Engineer: How does one small protein grip exposed hydrophobic side chains when arginines and lysines lie all around them? That is the problem at this site on a transthyretin-like family protein from Cylicocyclus nassatus.

The target is: MLLTWLLLFMPGGVEAQPVQYIAVQGRLACARKPLPNTEVKLFHKRLIGSTILAVAKTDKDGNFKLEGGIPSRFPMDAHLKINHTCKEKWPCRRIVDIKVPAPYVYRGSGNPEWLSAGTLDMTFKYPNQKRMCTIRQENN

The starting minibinder, 79 residues long, is: DDFDDDWNGDGGLPKNSPERRRAIRRIWARILRLLKDGMSIEDVREELEENLRIAEENGNRQAVLIAERLLEDLAKLAQ

Structure prediction before any mutation:
Amino acid sequence: MLLTWLLLFMPGGVEAQPVQYIAVQGRLACARKPLPNTEVKLFHKRLIGSTILAVAKTDKDGNFKLEGGIPSRFPMDAHLKINHTCKEKWPCRRIVDIKVPAPYVYRGSGNPEWLSAGTLDMTFKYPNQKRMCTIRQENN
Amino acid sequence: DDFDDDWNGDGGLPKNSPERRRAIRRIWARILRLLKDGMSIEDVREELEENLRIAEENGNRQAVLIAERLLEDLAKLAQ
């Protein structure tokens, strides 16, 4: 009884119950080498704009795990984005965009099965990747 | 930074009128595909209204204009 009452008074937690959820894990590699310390983001692409659901960096072995959900019934459009420097030299990098297929989105709360993306080799030319070459500027 | 495309979330939203018009065309094409694949007009309208609310909360004028135009076009389609 008291626990139920606390949930009703906790702002955000009761209002933002996820109705669609996804959990993704995988490993990044640059050919035969693990790709550590690489930023990976899980996005939900809205019709207008996008929401970052989760952020992670790969570990020493190139592994990552990301999970997140949305409170809406409008179909989740989940994307995994990877910002890496495999086969690049300063100041260039690539941002890879991988759509997570709709059947991997879970409905309901609290029990996702972890989708394994396997090992993603960043030497591949992904069709939706962008190459960015920037001379660093610390100030505006 | 020029790394600020859509990597930081809504960073990919248009900054001027020509970019906004291109975005409207792309999003409208996506809406039409969703409808063709069986999504109801009501569900699209509800999502666009939510996107409008988010854009208004964030003070993003270009996103507001996109949402308003797409809602107008959707209403015309439903007639």
């Amino acid at each position: 009884m008291l626990l139920t009452w606390l949930l009703l008074f906790m702002p955000g937690g009761v209002e933002a119950q996820p109705v669609q959820y996804i959990a993704v894990q995988g490993r990044l590699a640059c050919a035969r080498k693990p790709l550590p310390n690489t930023e990976v983001k899980l996005f939900h692409k809205r019709l207008i704009g996008s929401t970052i659901l989760a952020v992670a960096k790969t570990d020493k072995d190139g592994n990552f795990k990301l999970e997140g959900g949305i409170p809406s019934r409008f179909p989740m459009d989940a994307h995994l984005k990877i910002n890496h420097t495999c086969k690049e030299k300063w100041p260039c990098r690539r941002i890879v965009d991988i759509k997570v297929p709709a059947p991997y989105v879970y409905r309901g709360s609290g029990n996702p099965e972890w989708l394994s993306a396997g090992t993603l080799d960043m030497t591949f030319k992904y069709p939706n990747q962008k190459r960015m070459c920037t001379i660093r500027q610390e100030n505006n | 930074d020029d790394f600020d495309d859509d990597w930081n979330g809504d960073g990919g939203l248009p900054k001027n009128s020509p970019e906004r018009r291109r975005a409207i065309r792309r999003i409208w094409a996506r809406i039409l595909r969703l409808l063709k694949d069986g999504m109801s007009i009501e569900d699209v309208r509800e999502e666009l209204e939510e996107n409008l609310r988010i854009a208004e909360e964030n003070g993003n004028r270009q996103a507001v204009l996109i949402a308003e135009r797409l809602l107008e076009d959707l209403a015309k389609l439903a007639q």

Analyst: The structures are modelled, so every effect on binding is a prediction rather than a measurement.

Engineer: What comes of changing the binder's asparagine 8 to leucine and leucine 48 to tyrosine?

Analyst: Asn8 grazes target Lys41 and Ile52, while Leu48, in helix 3, rests on target Leu47 and Ile48. The mutant is predicted to diminish binding sharply. Leu8 reaches target Ile48 and Tyr48 loses it. The binder shifts, pulling its Trp7 off target Glu39 and Lys41, which probably outweighs the new contact.

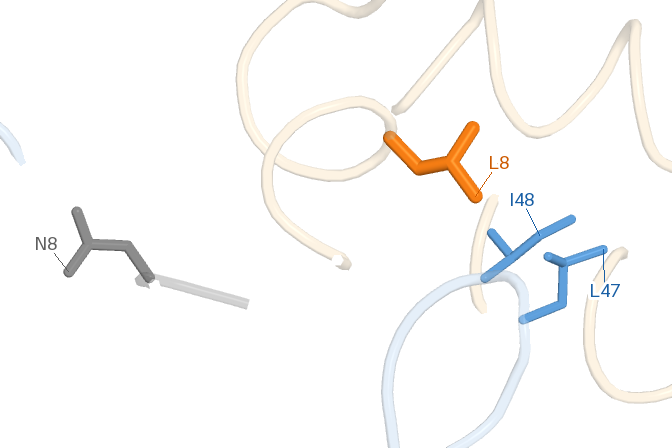
Asparagine 8 to leucine near target Leu47 and Ile48, with the old side chain overlaid in gray, the new in orange and the target in blue. Dashes in these pictures mark polar contacts in a single prediction; some don't hold up in repeat predictions, and the text doesn't count them.

Engineer: And aspartate 2 to asparagine with isoleucine 27 to tryptophan?

Analyst: Asp2 has no lasting contact, and Ile27, in helix 2, sits against target Leu47. Predicted binding is greatly diminished. Asn2 makes a backbone hydrogen bond with target Ser50, but Trp27 hardly reaches Leu47, and binder Arg30 loses target Leu47 and Asp77. The indole may be too bulky here.

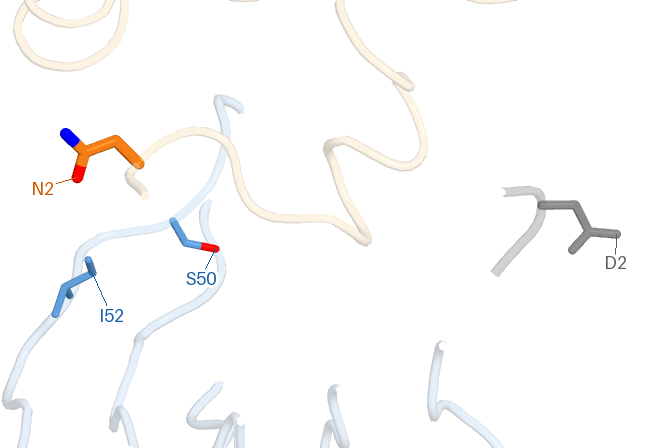
Aspartate 2 to asparagine, overlaid, with target Ser50 and Ile52.

Engineer: What about glycine 9 to glutamine and asparagine 51 to phenylalanine?

Analyst: The Gly9 backbone hydrogen-bonds to target Ser50, and Asn51 bonds to the backbone of target Leu47 and Ile48. This pair is predicted to diminish binding severely. Those bonds vanish, and binder Trp7 slips off target Glu39 and Lys41. Phe51 still touches Ile48, but a ring cannot replace an amide's hydrogen bonds, which may explain part of the loss.

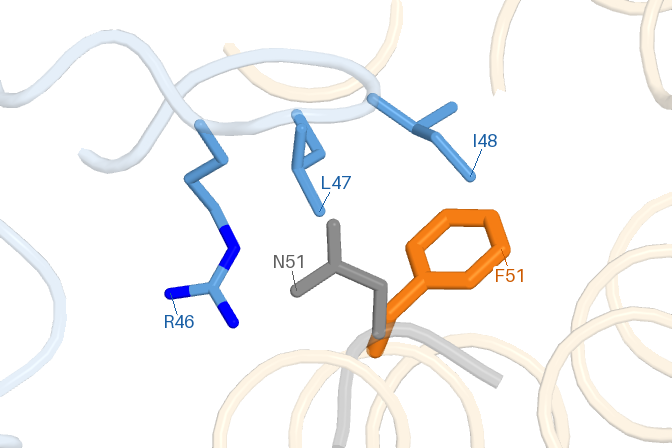
Asparagine 51 to phenylalanine beside target Arg46, Leu47 and Ile48.

Engineer: Suppose we take isoleucine 27 to leucine and leucine 70 to valine.

Analyst: They touch target Leu47 and Ile48, respectively. Predicted binding is essentially unchanged, so the start remains the incumbent. Leu27 covers both target residues, perhaps offsetting contacts lost at binder Val70 and Ile31.

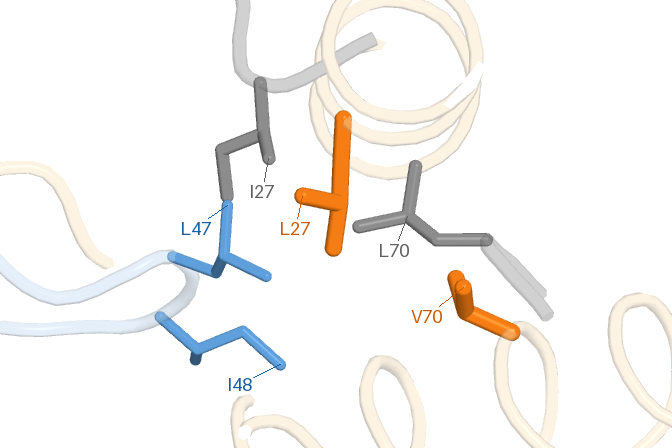
Isoleucine 27 to leucine and leucine 70 to valine around target Leu47 and Ile48.

Engineer: How do glutamate 47 to arginine and alanine 67 to leucine fare?

Analyst: Binder Glu47 lies against target Leu47 and Phe74, and Ala67 brushes target Ile48. Binding is expected to stay level, and neither mutation is kept. The pose differs, yet Arg47 retains both partners, suggesting that a long side chain of either charge can supply this packing.

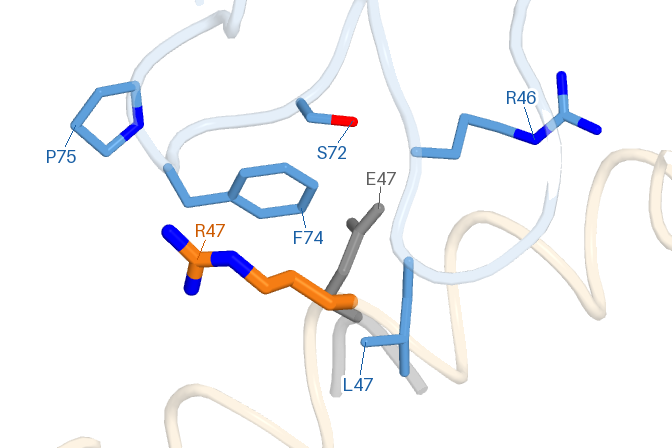
Glutamate 47 to arginine among target Arg46, Leu47, Ser72, Phe74 and Pro75.

Engineer: And glycine 9 to tryptophan with alanine 67 to arginine?

Analyst: Gly9 holds its bond to target Ser50, and Ala67 skims target Ile48. The mutant is predicted to diminish binding. Both new side chains meet Ile48, but the Ser50 bond goes and binder Trp7 again leaves target Glu39 and Lys41. The binder's loop may need glycine's flexibility.

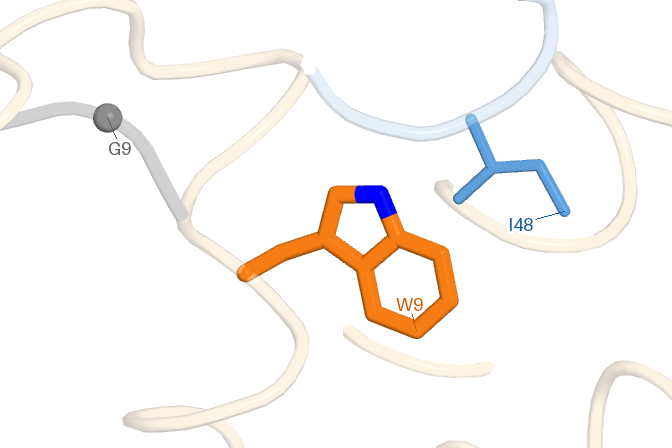
Glycine 9 to tryptophan, overlaid, with target Ile48.

Engineer: What follows from asparagine 51 to aspartate and isoleucine 66 to valine?

Analyst: Both contact target Ile48, and Asn51 also bonds to that loop's backbone. Together the mutations are predicted to boost binding, making this the incumbent. Both positions keep their packing, while Asp51 retains the bond to Ile48 and adds a salt bridge to target Arg46. Gaining a complementary charge with little change in shape is the likely benefit, though Val66 may contribute.

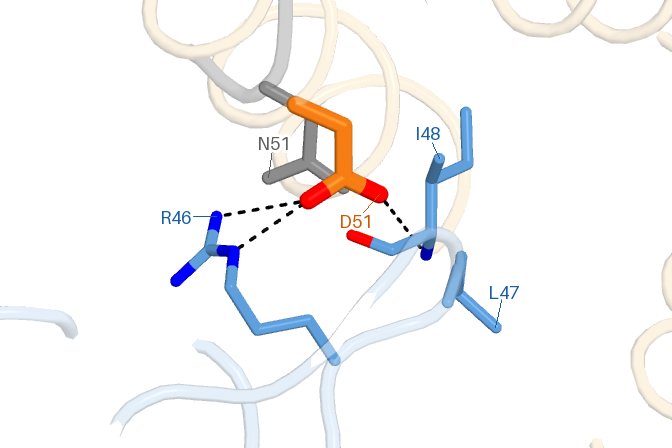
Asparagine 51 to aspartate beside target Arg46, Leu47 and Ile48.

Engineer: From there, what about aspartate 43 to alanine and alanine 63 to phenylalanine?

Analyst: Asp43 grazes target Phe74, and Ala63 grazes target Ile48. The prediction is diminished binding. Phe63 settles onto target Ile48 and Gly49, while binder Leu13 loses both, so the ring seems to displace an existing contact.

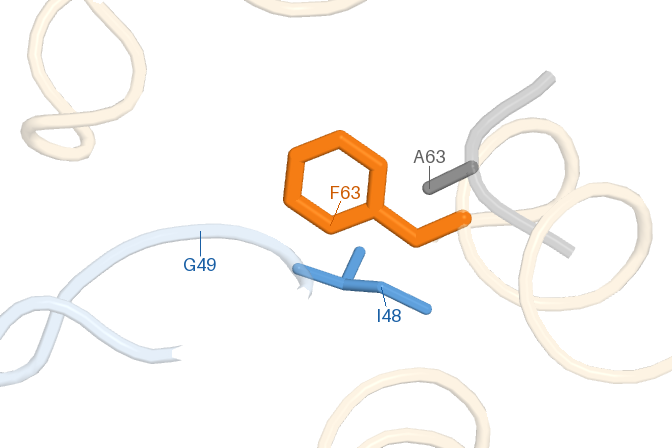
Alanine 63 to phenylalanine with target Ile48 and Gly49.

Engineer: And leucine 48 to glutamate with alanine 63 to leucine?

Analyst: Binder Leu48 now rests on target Leu47, with Ala63 at the edge of target Ile48. These mutations are predicted to diminish binding greatly. Glu48 stays against Leu47, probably paying to bury a charge. Leu63 takes up Ile48 as binder Leu13 loses it, and binder Trp7 drops its hydrogen bond to target Lys41.

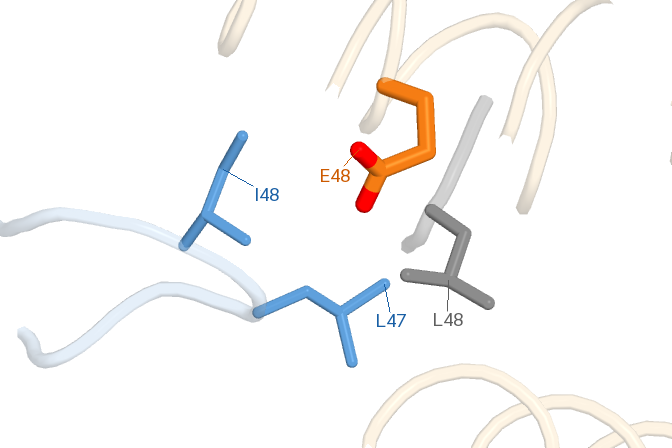
Leucine 48 to glutamate near target Leu47 and Ile48.

Engineer: What happens with aspartate 4 to glutamine and tryptophan 7 to histidine?

Analyst: Asp4 pairs with target Arg93. Trp7 spreads across the target's strands, touching Glu39 through Lys41, Lys81 through Asn83, and Ile95. Modelled binding is diminished. The salt bridge disappears, the pose moves, and His7 makes only glancing contacts. Its smaller, more polar ring probably cannot cover that surface.

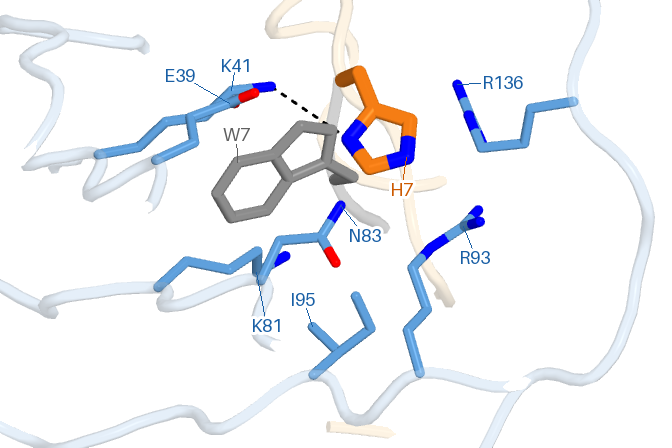
Tryptophan 7 to histidine among target residues including Glu39, Lys41, Lys81, Asn83 and Ile95.

Engineer: How about aspartate 10 to asparagine and arginine 30 to lysine?

Analyst: Asp10 has no stable partner in the incumbent. Arg30 touches target Leu47, bonds to the backbone of target Arg46 and pairs with target Asp77. The mutant is predicted to boost binding, and both mutations carry forward. Asn10 stays unengaged and Lys30 keeps only Leu47, but binder Glu47 gains hydrogen bonds to target His44 and Arg46, and binder Glu50 leans on Arg46. The mutated residues' own contacts don't explain the gain, which may be indirect.

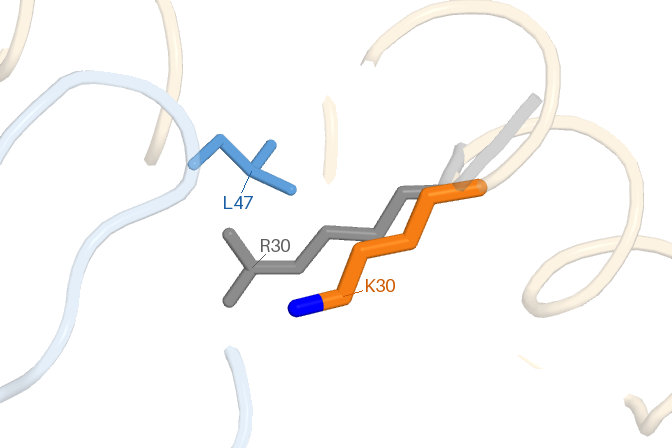
Arginine 30 to lysine, overlaid, with target Leu47.

Engineer: And phenylalanine 3 to glutamate with glycine 11 to proline?

Analyst: Phe3 now lies across target Arg93 through Ile95 and Lys130 through Met132, while Gly11 brushes target Gly49. The pair is predicted to diminish binding. Pro11 presses on Gly49, but Glu3 merely grazes Met132. Although basic, this patch seems to prefer a ring against its hydrocarbon portions to an opposite charge.

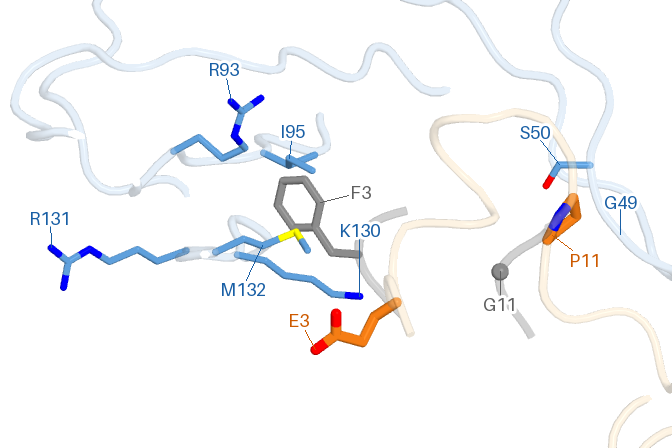
Phenylalanine 3 to glutamate and glycine 11 to proline, with target residues including Gly49, Arg93, Ile95 and Met132.

Engineer: What if glycine 11 to proline comes with aspartate 43 to valine?

Analyst: Gly11 lightly touches target Gly49, as Asp43 does target Arg73 and Phe74. Predicted binding holds steady, and the incumbent stays. Pro11 fits against target Gly49 and Ser50, and Val43 against Arg73 and Phe74, without evident benefit. Proline appears tolerable, which points to losing binder Phe3 as the previous mutant's trouble.

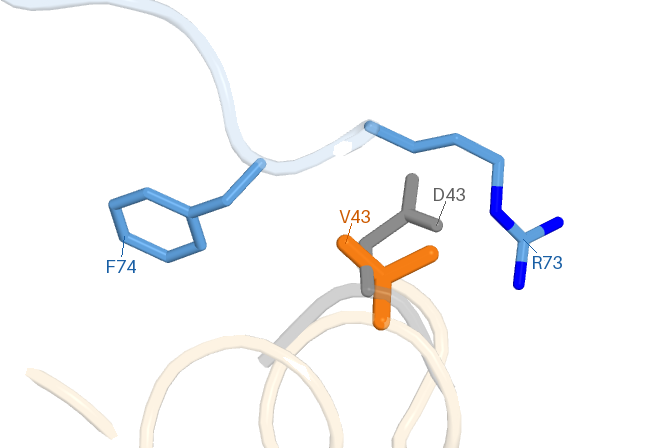
Aspartate 43 to valine beside target Arg73 and Phe74.

Engineer: Consider phenylalanine 3 to leucine and glutamate 47 to aspartate.

Analyst: Phe3 spans the target patch around Ile95 and Met132, and Glu47 engages target His44, Arg46, Leu47 and Phe74. This combination is predicted to diminish binding. Leu3 keeps only Met132, and Asp47 gives up target His44 and Leu47. Shorter reach at either position could be responsible.

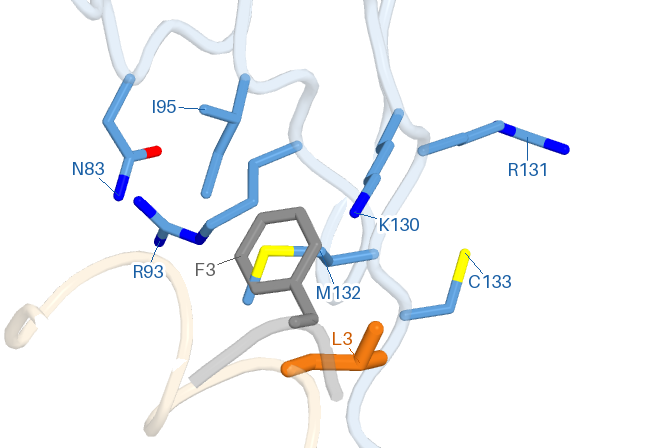
Phenylalanine 3 to leucine among target residues including Arg93, Ile95, Lys130 and Met132.

Engineer: And phenylalanine 3 to tryptophan with alanine 63 to tyrosine?

Analyst: Phe3 covers that same patch, and Ala63 just reaches target Ile48. Diminished binding is the prediction. Tyr63 meets target Ile48 and Gly49, but the binder shifts, Trp3 finds no lasting contact, and binder Asp6 loses target Lys81 and Lys130. Either larger ring might upset the fit.

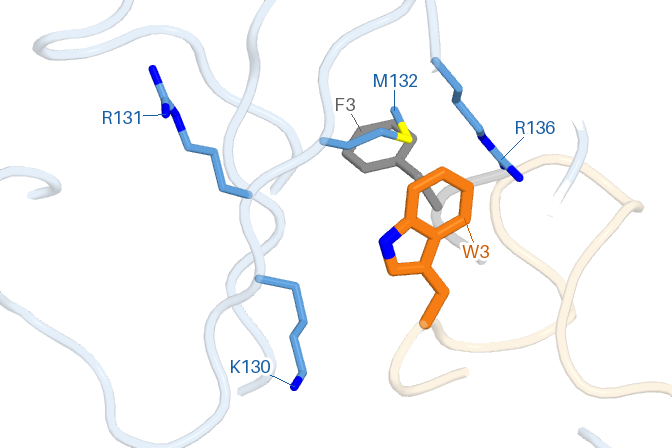
Phenylalanine 3 to tryptophan, overlaid, with target Lys130, Arg131, Met132 and Arg136.

Engineer: What of phenylalanine 3 to valine and aspartate 6 to asparagine?

Analyst: Alongside Phe3 on the strands, Asp6 forms a salt bridge with target Lys81 and touches target Lys130. The mutant is predicted to diminish binding. Val3 loses the patch, and neutral Asn6 only skims Lys81. Both losses plausibly matter, but their shares cannot be separated.

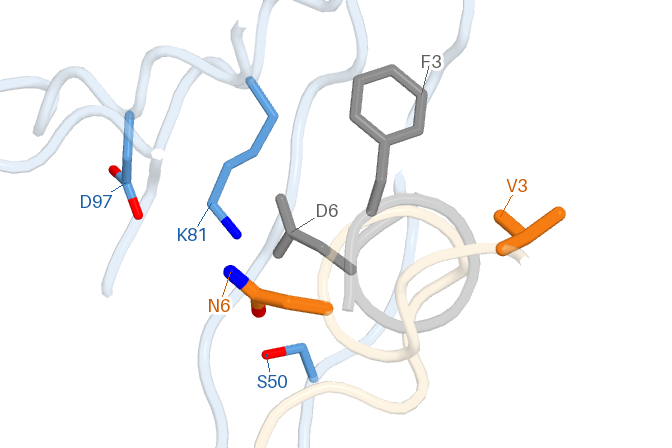
Phenylalanine 3 to valine and aspartate 6 to asparagine, overlaid, with target Ser50, Lys81 and Asp97.

Engineer: And serine 17 to proline with aspartate 51 to asparagine?

Analyst: Ser17, in helix 2, has no regular target partner. Asp51 touches target Ile48 and pairs with target Arg46. Binding is predicted to diminish. Asn51 keeps the packing and bonds to the Ile48 backbone, but the salt bridge is gone and binder Phe3 loses part of its patch. That supports a role for the charge, although proline could also disturb the helix.

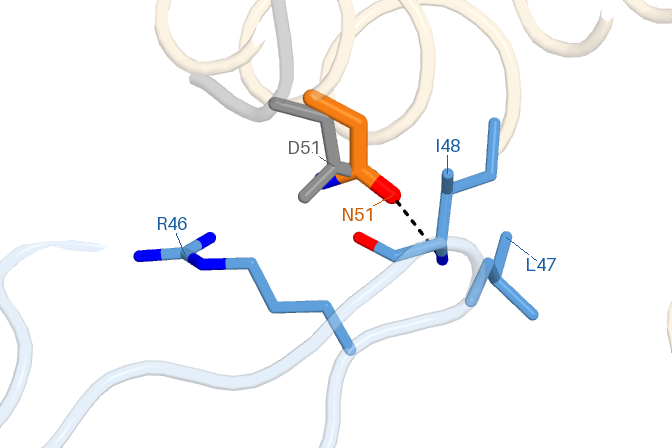
Aspartate 51 to asparagine beside target Arg46, Leu47 and Ile48.

Engineer: Which design comes out best overall?

Analyst: The incumbent combining asparagine 51 to aspartate, isoleucine 66 to valine, aspartate 10 to asparagine and arginine 30 to lysine. It is predicted to bind far better than the start, with a confidently modelled interface.

Its sequence is: DDFDDDWNGNGGLPKNSPERRRAIRRIWAKILRLLKDGMSIEDVREELEEDLRIAEENGNRQAVLVAERLLEDLAKLAQ

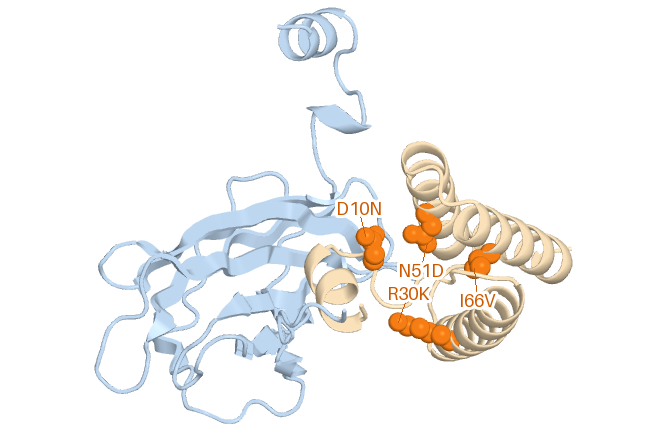
The final complex, with the target pale blue, the binder pale orange and side chains that differ from the start as orange spheres.

Engineer: So what does this target want from a binder?

Analyst: Since the mutations come in pairs, preferences at single positions are inferences. On the target's strands, the predictions favor two aromatic anchors, binder Phe3 and Trp7, with binder Asp6 pairing with target Lys81 and binder Gly9 bonding to the backbone of target Ser50.

Around target Leu47 and Ile48, they favor moderately sized aliphatic side chains at binder positions 13, 27, 31, 48 and 66, while binder Leu34 and Met39 cover target Phe74. Acids suit the rim, where binder Glu47 and Asp51 both pair with target Arg46.

They disfavor charge or a bulky ring at binder position 48, tryptophan at 27, enlarging binder Gly9 or Ala63, and new hydrophobic contacts that come at the cost of unseating the aromatic anchors.